Client: The target is a response regulatory domain-containing protein from Microvirga, and the binder is a 93-residue minibinder.

Target sequence: MFEDQSTVLLVEDEPLIRLFIAELLEDAGFRVVEAANAAEALVILAAGLNVNVLLTDIDMPFGGSGFELAQKVDKSWPEIEILIMSGRQWPAHGDLPPGAAFLAKPCPNEAIVSHVRSAAERTKRACQSGNAAYPPGEAAAKILPFPKSA

Starting binder: SSLREALFEIMLFAVASGEPKRIRRYIFAILDILMNQTKGMSAEERRELGNDVFDFMEKEIEEKIKDEKAREKLMKDVEQARKEFEKWIKENN

Modelled complex:
Amino acid sequence: MFEDQSTVLLVEDEPLIRLFIAELLEDAGFRVVEAANAAEALVILAAGLNVNVLLTDIDMPFGGSGFELAQKVDKSWPEIEILIMSGRQWPAHGDLPPGAAFLAKPCPNEAIVSHVRSAAERTKRACQSGNAAYPPGEAAAKILPFPKSA
Amino acid sequence: SSLREALFEIMLFAVASGEPKRIRRYIFAILDILMNQTKGMSAEERRELGNDVFDFMEKEIEEKIKDEKAREKLMKDVEQARKEFEKWIKENN
């Protein structure tokens, strides 16, 4: 039943928000797996779940920041499209990992779904066509490269 | 140390939430992981690991999900996942 569904790993520490977004994305046709924090997300990914899109909240006070999660995923699972939600400005110097996109909260439901769908389509196109020369995250990375600050 | 341990840990995340829809999502996510990560195993090895994981799911749901209607529905979801895994094993043996 999930053969052609794109999989979204949703990382959000606030349970009611997490439930709302998970249902929103499921109603839009995605398979959703929920993690309450970065540590859970990493265990799920390391176990080998095939994930097309990581949708993570940057504002997670426990278990590490969504920024650190995004950097780890970018390095270890470069095929995953990364979407970061934040109610605060991403670090002013543009610290998004290459290939990640930013969604400012509050974000309309339609924008969440639209960005996830676009990201998922990029992963399916790159995977199935063998035409991976133009990963969509590269365009986003050109906007906000991370300086090496330690 | 491994895939089994990771899948048990993932199921513990799900059941601790107490949210039946989240638990259901994890049941089928774990099924997908099983199918993707055991392609190099024999059918007997796949069944052994799968049985351990599905039995653990049933145990945790039975012990920790107090609402009888939700528990019954989740137990049926595990049974469905078990049947799908067996079908997949036969088709990919």
């Amino acid at each position: 039943m999930f053969e052609d569904q794109s999989t979204v790993l949703l990382v959000e520490d606030e349970p009611l928000i997490r439930l709302f977004i998970a249902e929103l994305l499921e109603d839009a046709g995605f398979r959703v797996v929920e993690a309450a924090n970065a540590a859970e997300a990493l265990v799920i990914l390391a176990a080998g779940l095939n994930v097309n899109v990581l949708l993570t909240d940057i504002d997670m006070p426990f278990g590490g920041s969504g920024f650190e999660l995004a950097q780890k995923v970018d390095k270890s699972w470069p095929e995953i499209e990364i979407l970061i939600m934040s109610g605060r400005q991403w670090p002013a110097h543009g610290d998004l990992p290459p290939g990640a996109a930013f969604l400012a909260k509050p974000c309309p439901n339609e924008a969440i779904v639209s960005h996830v769908r676009s990201a998922a389509e990029r992963t399916k196109r790159a995977c199935q066509s063998g035409n991976a020369a133009y990963p969509p995250g590269e365009a986003a990375a050109k906007i906000l490269p991370f300086p090496k600050s330690a | 140390s491994s895939l089994r341990e990771a899948l048990f840990e993932i199921m513990l995340f799900a059941v601790a939430s107490g949210e039946p829809k989240r638990i259901r999502r994890y049941i089928f996510a774990i099924l997908d992981i099983l199918m993707n990560q055991t392609k190099g195993m024999s059918a007997e090895e796949r069944r052994e690991l799968g049985n351990d994981v599905f039995d653990f799911m049933e145990k945790e749901i039975e012990e920790k999900i107090k609402d009888e209607k939700a528990r019954e529905k989740l137990m049926k979801d595990v049974e469905q996942a078990r049947k799908e895994f067996e079908k997949w094993i036969k088709e990919n043996n």

How does the starting design sit?

Consultant: All the structures and changes in binding here are computed from modelled interfaces, not measured. Two binder helices lie against the target. On the first, Ala6, Glu9, Ile10 and Phe13 cover a target helix bearing Glu40, Val43, Ile44 and Ala47. On the second, Tyr26, Ala29 and Ile33 meet a nonpolar patch formed by the target's Val33, Ile44, Ala47 and Leu49.

Salt bridges surround this patch. With the binder named first, Glu19 pairs with Arg18, Lys21 with Glu23, Arg22 with Glu40, Arg25 with Glu26 and Glu34, and Asp32 with Arg31. Each variant is made from the best binder so far, called the reference, and compared with it.

Client: The first variant changes Ala6 to Leu and Ala16 to Gly. Ala6 touches the target's Ala47, while Ala16 has no steady contact. What happens?

Consultant: It is predicted to bind better and becomes the reference, so both mutations carry forward. Leu6 reaches the target's Ala46 as well as Ala47, and binder Phe13 gains contact with target Ile44. The longer side chain plausibly covers more nonpolar surface, but neither mutation is tested alone, so the credit cannot be divided.

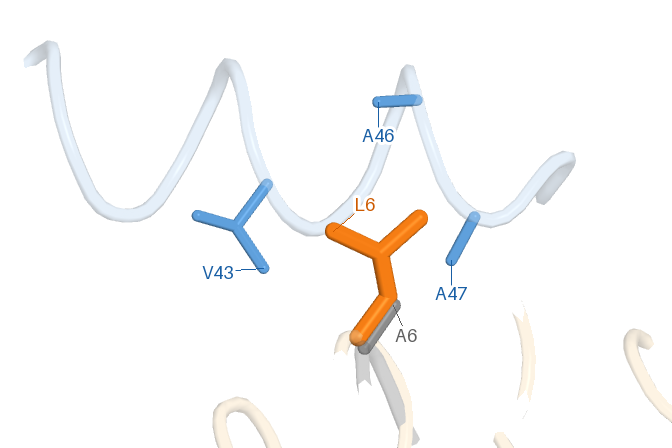
Ala6 to Leu, with the old side chain gray, the new one orange, and target Val43, Ala46 and Ala47 blue. In every panel, a dashed line is a polar contact in that particular model; only those that persist from model to model count as bonds in the text.

Client: What about Glu9 to Lys? The glutamate rests against the target's Val43.

Consultant: Computed binding is about the same, and the reference stays. Lysine also touches Val43, though binder Phe13 loses target Ile44. The contact probably uses the carbon stem of either side chain, so the charge at its tip matters little.

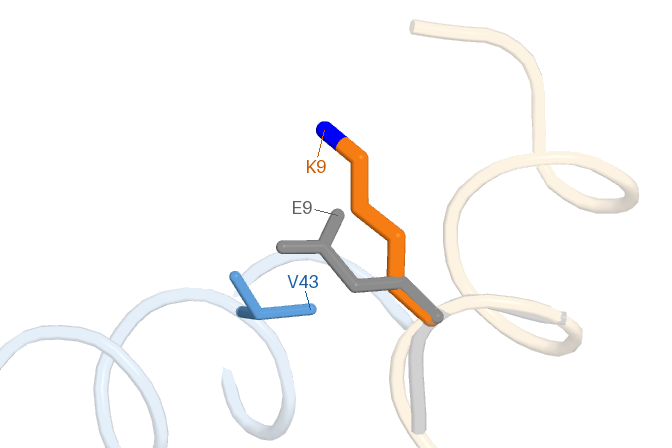
Glu9 to Lys beside target Val43.

Client: On the second helix, Ala29 lightly brushes the target's Arg31, Val33 and Leu49. How does Ala29 to Lys fare?

Consultant: It is predicted to bind far worse and is dropped. The binder has no reliable placement, so its new contacts are unknown. A positive charge may be hard to accommodate between nonpolar side chains and the positive Arg31.

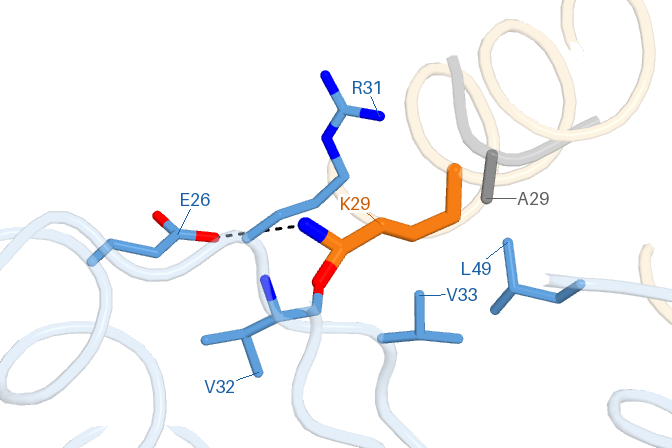
Ala29 to Lys, with target Arg31, Val33 and Leu49 nearby.

Client: Next is Tyr26 to Met. The tyrosine lies against the target's Val33 and Ile44 and hydrogen-bonds to the backbone of its Glu34.

Consultant: Computed binding goes up, and this variant becomes the reference. Met26 keeps both nonpolar contacts without the hydrogen bond. Binder Arg25 gains contact with target Val32, while binder Phe13 loses target Ile44. A flexible, nonpolar side chain may fit this patch better than a rigid ring, enough to outweigh the lost bond.

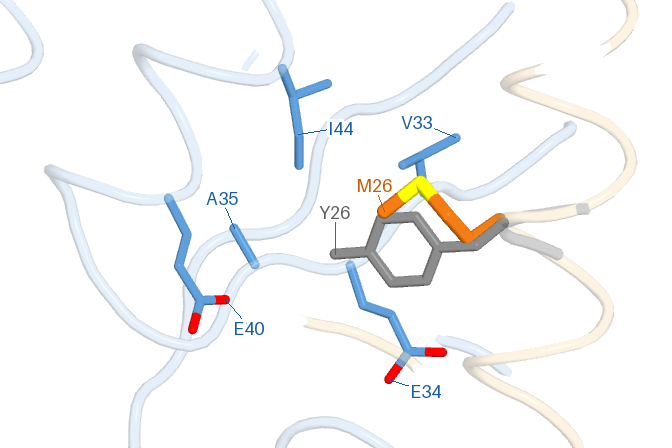
Tyr26 to Met among target Val33, Glu34 and Ile44.

Client: And Arg22 to Tyr? The arginine forms a salt bridge with target Glu40, leans on Glu34 and sits near the target's similarly charged Arg18.

Consultant: Computed binding goes down sharply, so Arg22 stays. No dependable pose emerges. My inference is that a positive charge beside two target glutamates is worth more than any relief from repulsion by Arg18.

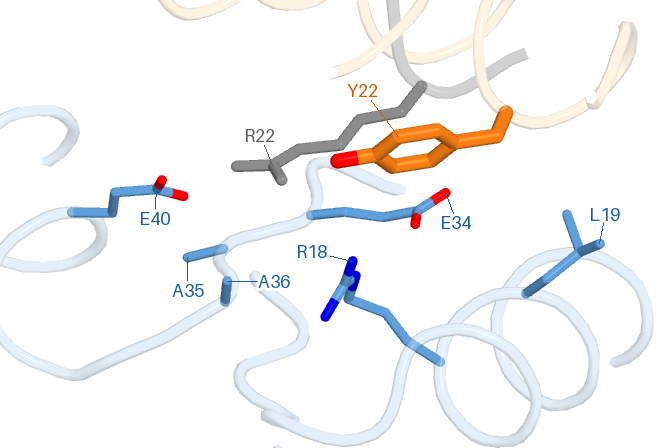
Arg22 to Tyr near target Arg18, Glu34 and Glu40.

Client: Arg4, on the first helix, makes no steady contact with the target. What does Arg4 to Lys do?

Consultant: Predicted binding is essentially unchanged, and the mutation is not kept. Lysine makes no steady contact either, so this likely just exchanges one positive residue for another outside the interface.

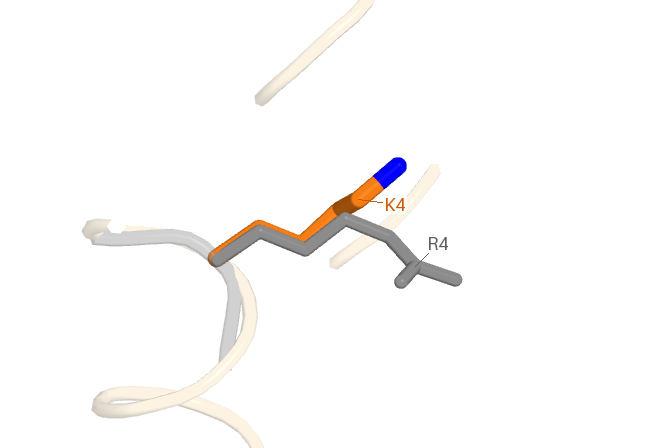
Arg4 to Lys, with no target residue close enough to draw.

Client: How about Phe28 to Ile, on the second helix? The ring only grazes the target's Arg31.

Consultant: The variant is predicted to bind about as well as the reference, which stands. Isoleucine is just as marginal a neighbour of Arg31, suggesting that the ring contributes little to the interface.

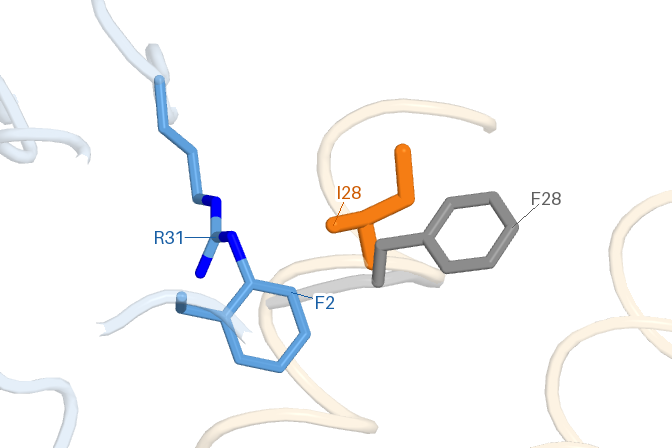
Phe28 to Ile, shown with target Phe2 and Arg31.

Client: Phe13 lies across the target's Glu40 and Val43. What comes of Phe13 to Ala?

Consultant: Computed binding holds roughly level, and Phe13 is retained. Alanine still touches Glu40 but loses Val43, while binder Leu3 picks up target Ala47. Either that contact compensates, or the large ring matters less than its size suggests.

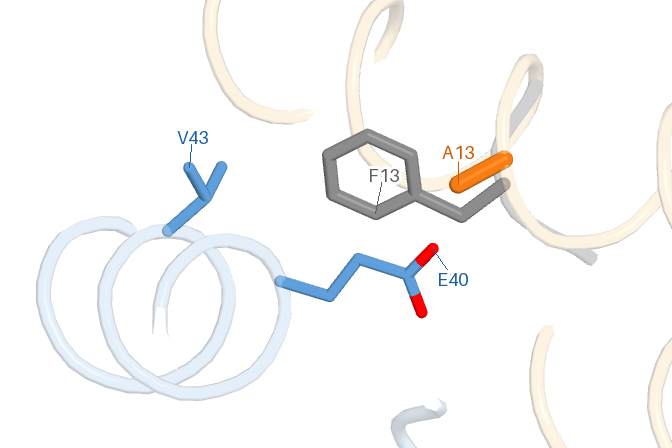
Phe13 to Ala opposite target Glu40 and Val43.

Client: Then comes Phe28 to Tyr, again at the position that skims target Arg31.

Consultant: There is no appreciable change in predicted binding, so the reference stays. Tyrosine makes the same glancing contact. Together with the isoleucine result, this points to a peripheral position with little preference among these side chains.

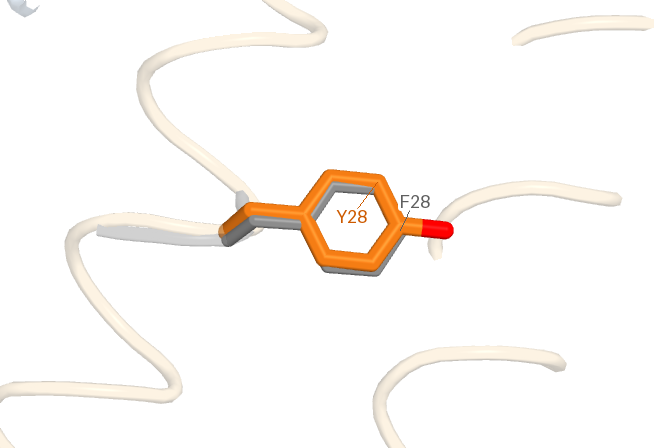
Phe28 to Tyr, with no target residue within drawing range.

Client: This variant combines Leu6 to Phe with Ile10 to Glu. In the reference, Leu6 touches target Ala47, and Ile10 sits against target Val43 and Ile44.

Consultant: The pair is predicted to bind far worse, and neither mutation is kept. The pose is too uncertain to give contacts. Pressing a charged glutamate against nonpolar residues would be costly, since it must give up water without gaining a partner. Phenylalanine could also be too bulky, and this variant cannot separate the two effects.

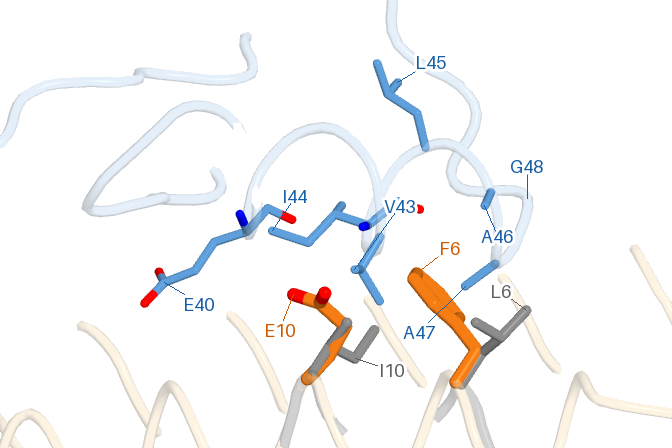
Leu6 to Phe and Ile10 to Glu, laid onto the earlier design's pose near target Val43, Ile44 and Ala47.

Client: What about Met26 to Arg with Asp32 to Thr? Met26 contacts target Val33 and Ile44, and Asp32 lies against target Arg31 in a salt bridge.

Consultant: Computed binding goes down a long way, and both are discarded. Arg26 keeps Ile44, pairs with target Glu40 and hydrogen-bonds to the target's Glu34 backbone, but loses Val33. Thr32 only brushes target Arg31 and Leu49, and binder Arg25 loses target Val32. The new polar contacts apparently cannot repay the lost packing and the lost Arg31 bridge, though either mutation could be responsible.

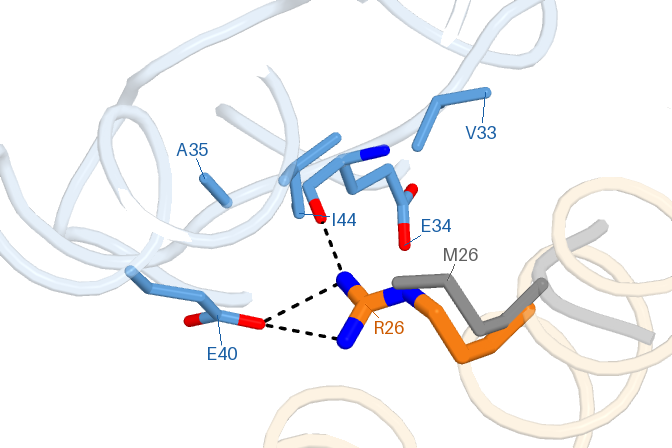
Met26 to Arg amid target Val33, Glu34, Glu40 and Ile44.

Client: Ala29 now rests on the target's Val33. How does Ala29 to Ile compare?

Consultant: It comes out about even in predicted binding, so alanine remains. Ile29 touches target Arg31, Val33 and Leu49. Binder Phe13 regains target Ile44, and binder Arg22 bonds to the target's Glu34 backbone, but binder Arg25 and Met26 lose target Val32 and Ile44, respectively. The gains and losses may cancel. Since a larger residue fits, lysine's difficulty here probably lies more in charge than in size.

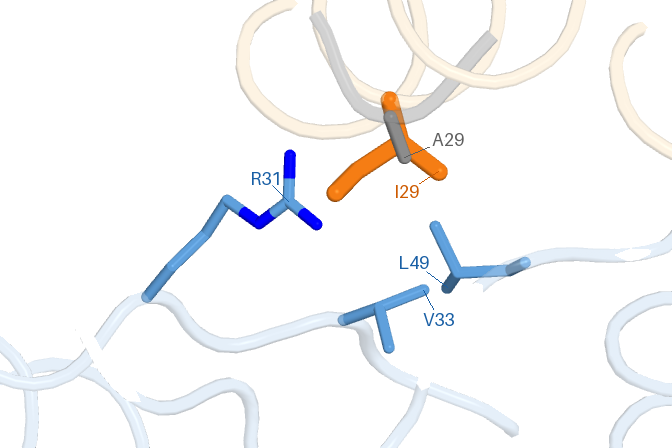
Ala29 to Ile facing target Arg31, Val33 and Leu49.

Client: Now Arg22 to Tyr comes with Asp32 to Tyr. The old residues form salt bridges with target Glu40 and Arg31, respectively.

Consultant: This variant is predicted to bind much worse and is set aside. Tyr22 touches target Glu34 and hydrogen-bonds to Glu40, and Tyr32 lies against Arg31, but both salt bridges are gone. Binder Arg25 also loses target Val32, and Met26 loses target Val33. Neutral rings seem poor substitutes for paired charges. Still, Arg22 to Tyr is very damaging alone, so the cost of changing Asp32 is unclear.

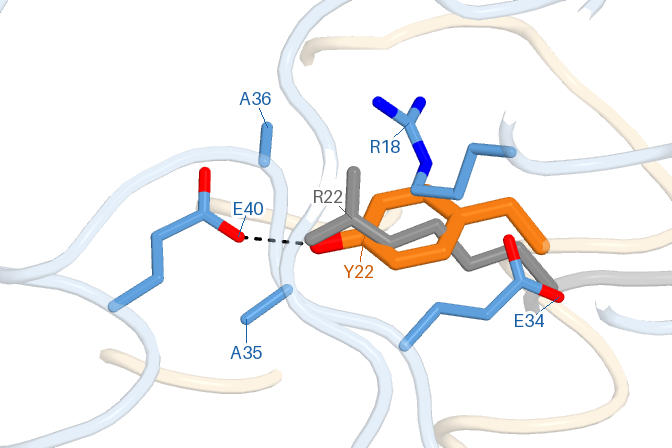
Arg22 to Tyr, with target Arg18, Glu34 and Glu40 alongside.

Client: What of Phe13 to Tyr plus Asn36 to Tyr? Phe13 contacts target Glu40 and Val43, while Asn36 scarcely reaches target Met1 and Asn50.

Consultant: Computed binding hardly moves, and neither carries forward. Tyr13 keeps the same partners, and Tyr36 finds no steady ones. Both positions appear tolerant, in keeping with the earlier alanine at position 13.

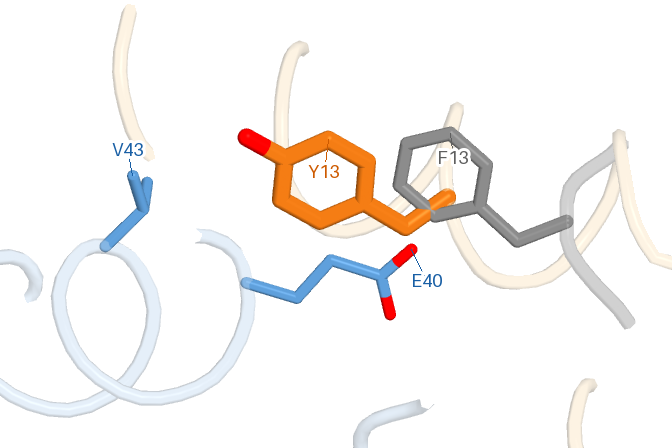
Phe13 to Tyr next to target Glu40 and Val43.

Client: And Arg22 to Ile? That replaces the arginine that pairs with target Glu40, near the target's Glu34 and Arg18.

Consultant: It is predicted to bind worse, so the reference holds. Ile22 touches target Leu19 and Glu34 but cannot form the salt bridge. Binder Glu19 also gains contact with Leu19, moving away from the like-charged Glu34 but losing its bridge to Arg18. With both tyrosine and isoleucine falling short, arginine's charge is the likely missing ingredient.

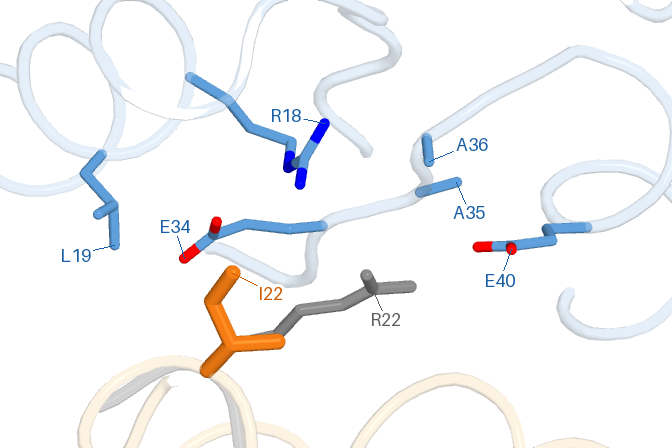
Arg22 to Ile among target Arg18, Leu19, Glu34 and Glu40.

Client: Arg25 bridges to the target's Glu26 and Glu34 and touches its Val32. What happens with Arg25 to Tyr?

Consultant: Computed binding goes down steeply, and arginine is retained. Tyrosine hydrogen-bonds to Glu26 and lies against it and target Arg31, but both salt bridges disappear, and binder Ala29 loses target Val33. Binder Lys21 gains a bridge to Glu26, and binder Arg22 a bond to the Glu34 backbone. These seemingly cannot replace one arginine serving two acidic partners.

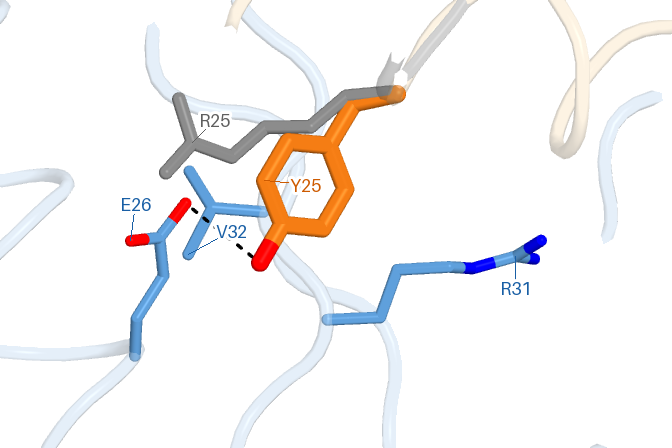
Arg25 to Tyr, with the old binder laid onto the new pose beside target Glu26, Arg31 and Val32.

Client: How about Lys21 to Leu? The lysine lies along target Glu23 and forms a salt bridge with it.

Consultant: Predicted binding stays much the same, and the reference is unchanged. Leucine gives up Glu23 and touches target Leu19. The new nonpolar contact may offset the loss, or this particular salt bridge may be worth little.

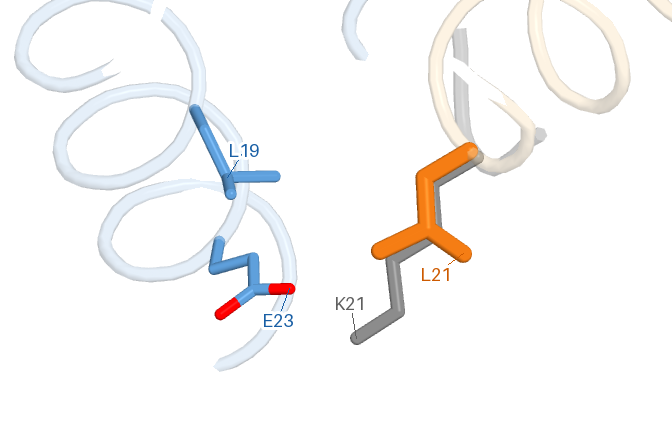
Lys21 to Leu near target Leu19 and Glu23.

Client: Which design comes out best overall?

Consultant: The one carrying Ala6 to Leu, Ala16 to Gly and Tyr26 to Met. It is predicted to bind far better than the start, and its interface is modelled with confidence.

Final binder: SSLRELLFEIMLFAVGSGEPKRIRRMIFAILDILMNQTKGMSAEERRELGNDVFDFMEKEIEEKIKDEKAREKLMKDVEQARKEFEKWIKENN

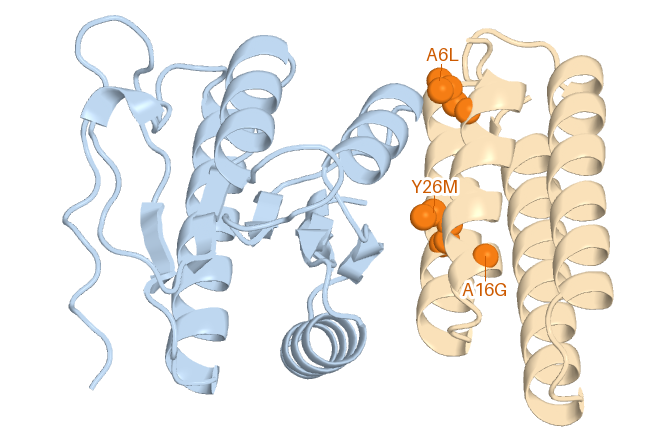
The final complex, with the target pale blue, the binder pale orange, and side chains that differ from the start as orange spheres.

Client: So what does this target want from a binder?

Consultant: The predictions favor a nonpolar centre bordered by matched charges. Binder Leu6, Ile10, Met26, Ala29 and Ile33 cover the target's Val33, Val43, Ile44, Ala47 and Leu49. Methionine is preferred to tyrosine at binder position 26, and either alanine or isoleucine suits position 29. Leucine at 6 looks useful, although its gain is seen only alongside Gly16.

At the border, the predictions favor binder Arg22 and Arg25, facing the target's Glu40, Glu26 and Glu34. Keeping binder Asp32 opposite target Arg31 is prudent, though it is never changed alone. Binder positions 4, 9, 13, 21, 28 and 36 accept the substitutions tried without improving computed binding. The things to avoid are neutral replacements for Arg22 or Arg25 and charges in the nonpolar centre, most clearly at position 29 and, on the weaker evidence of paired mutations, at 10 and 26.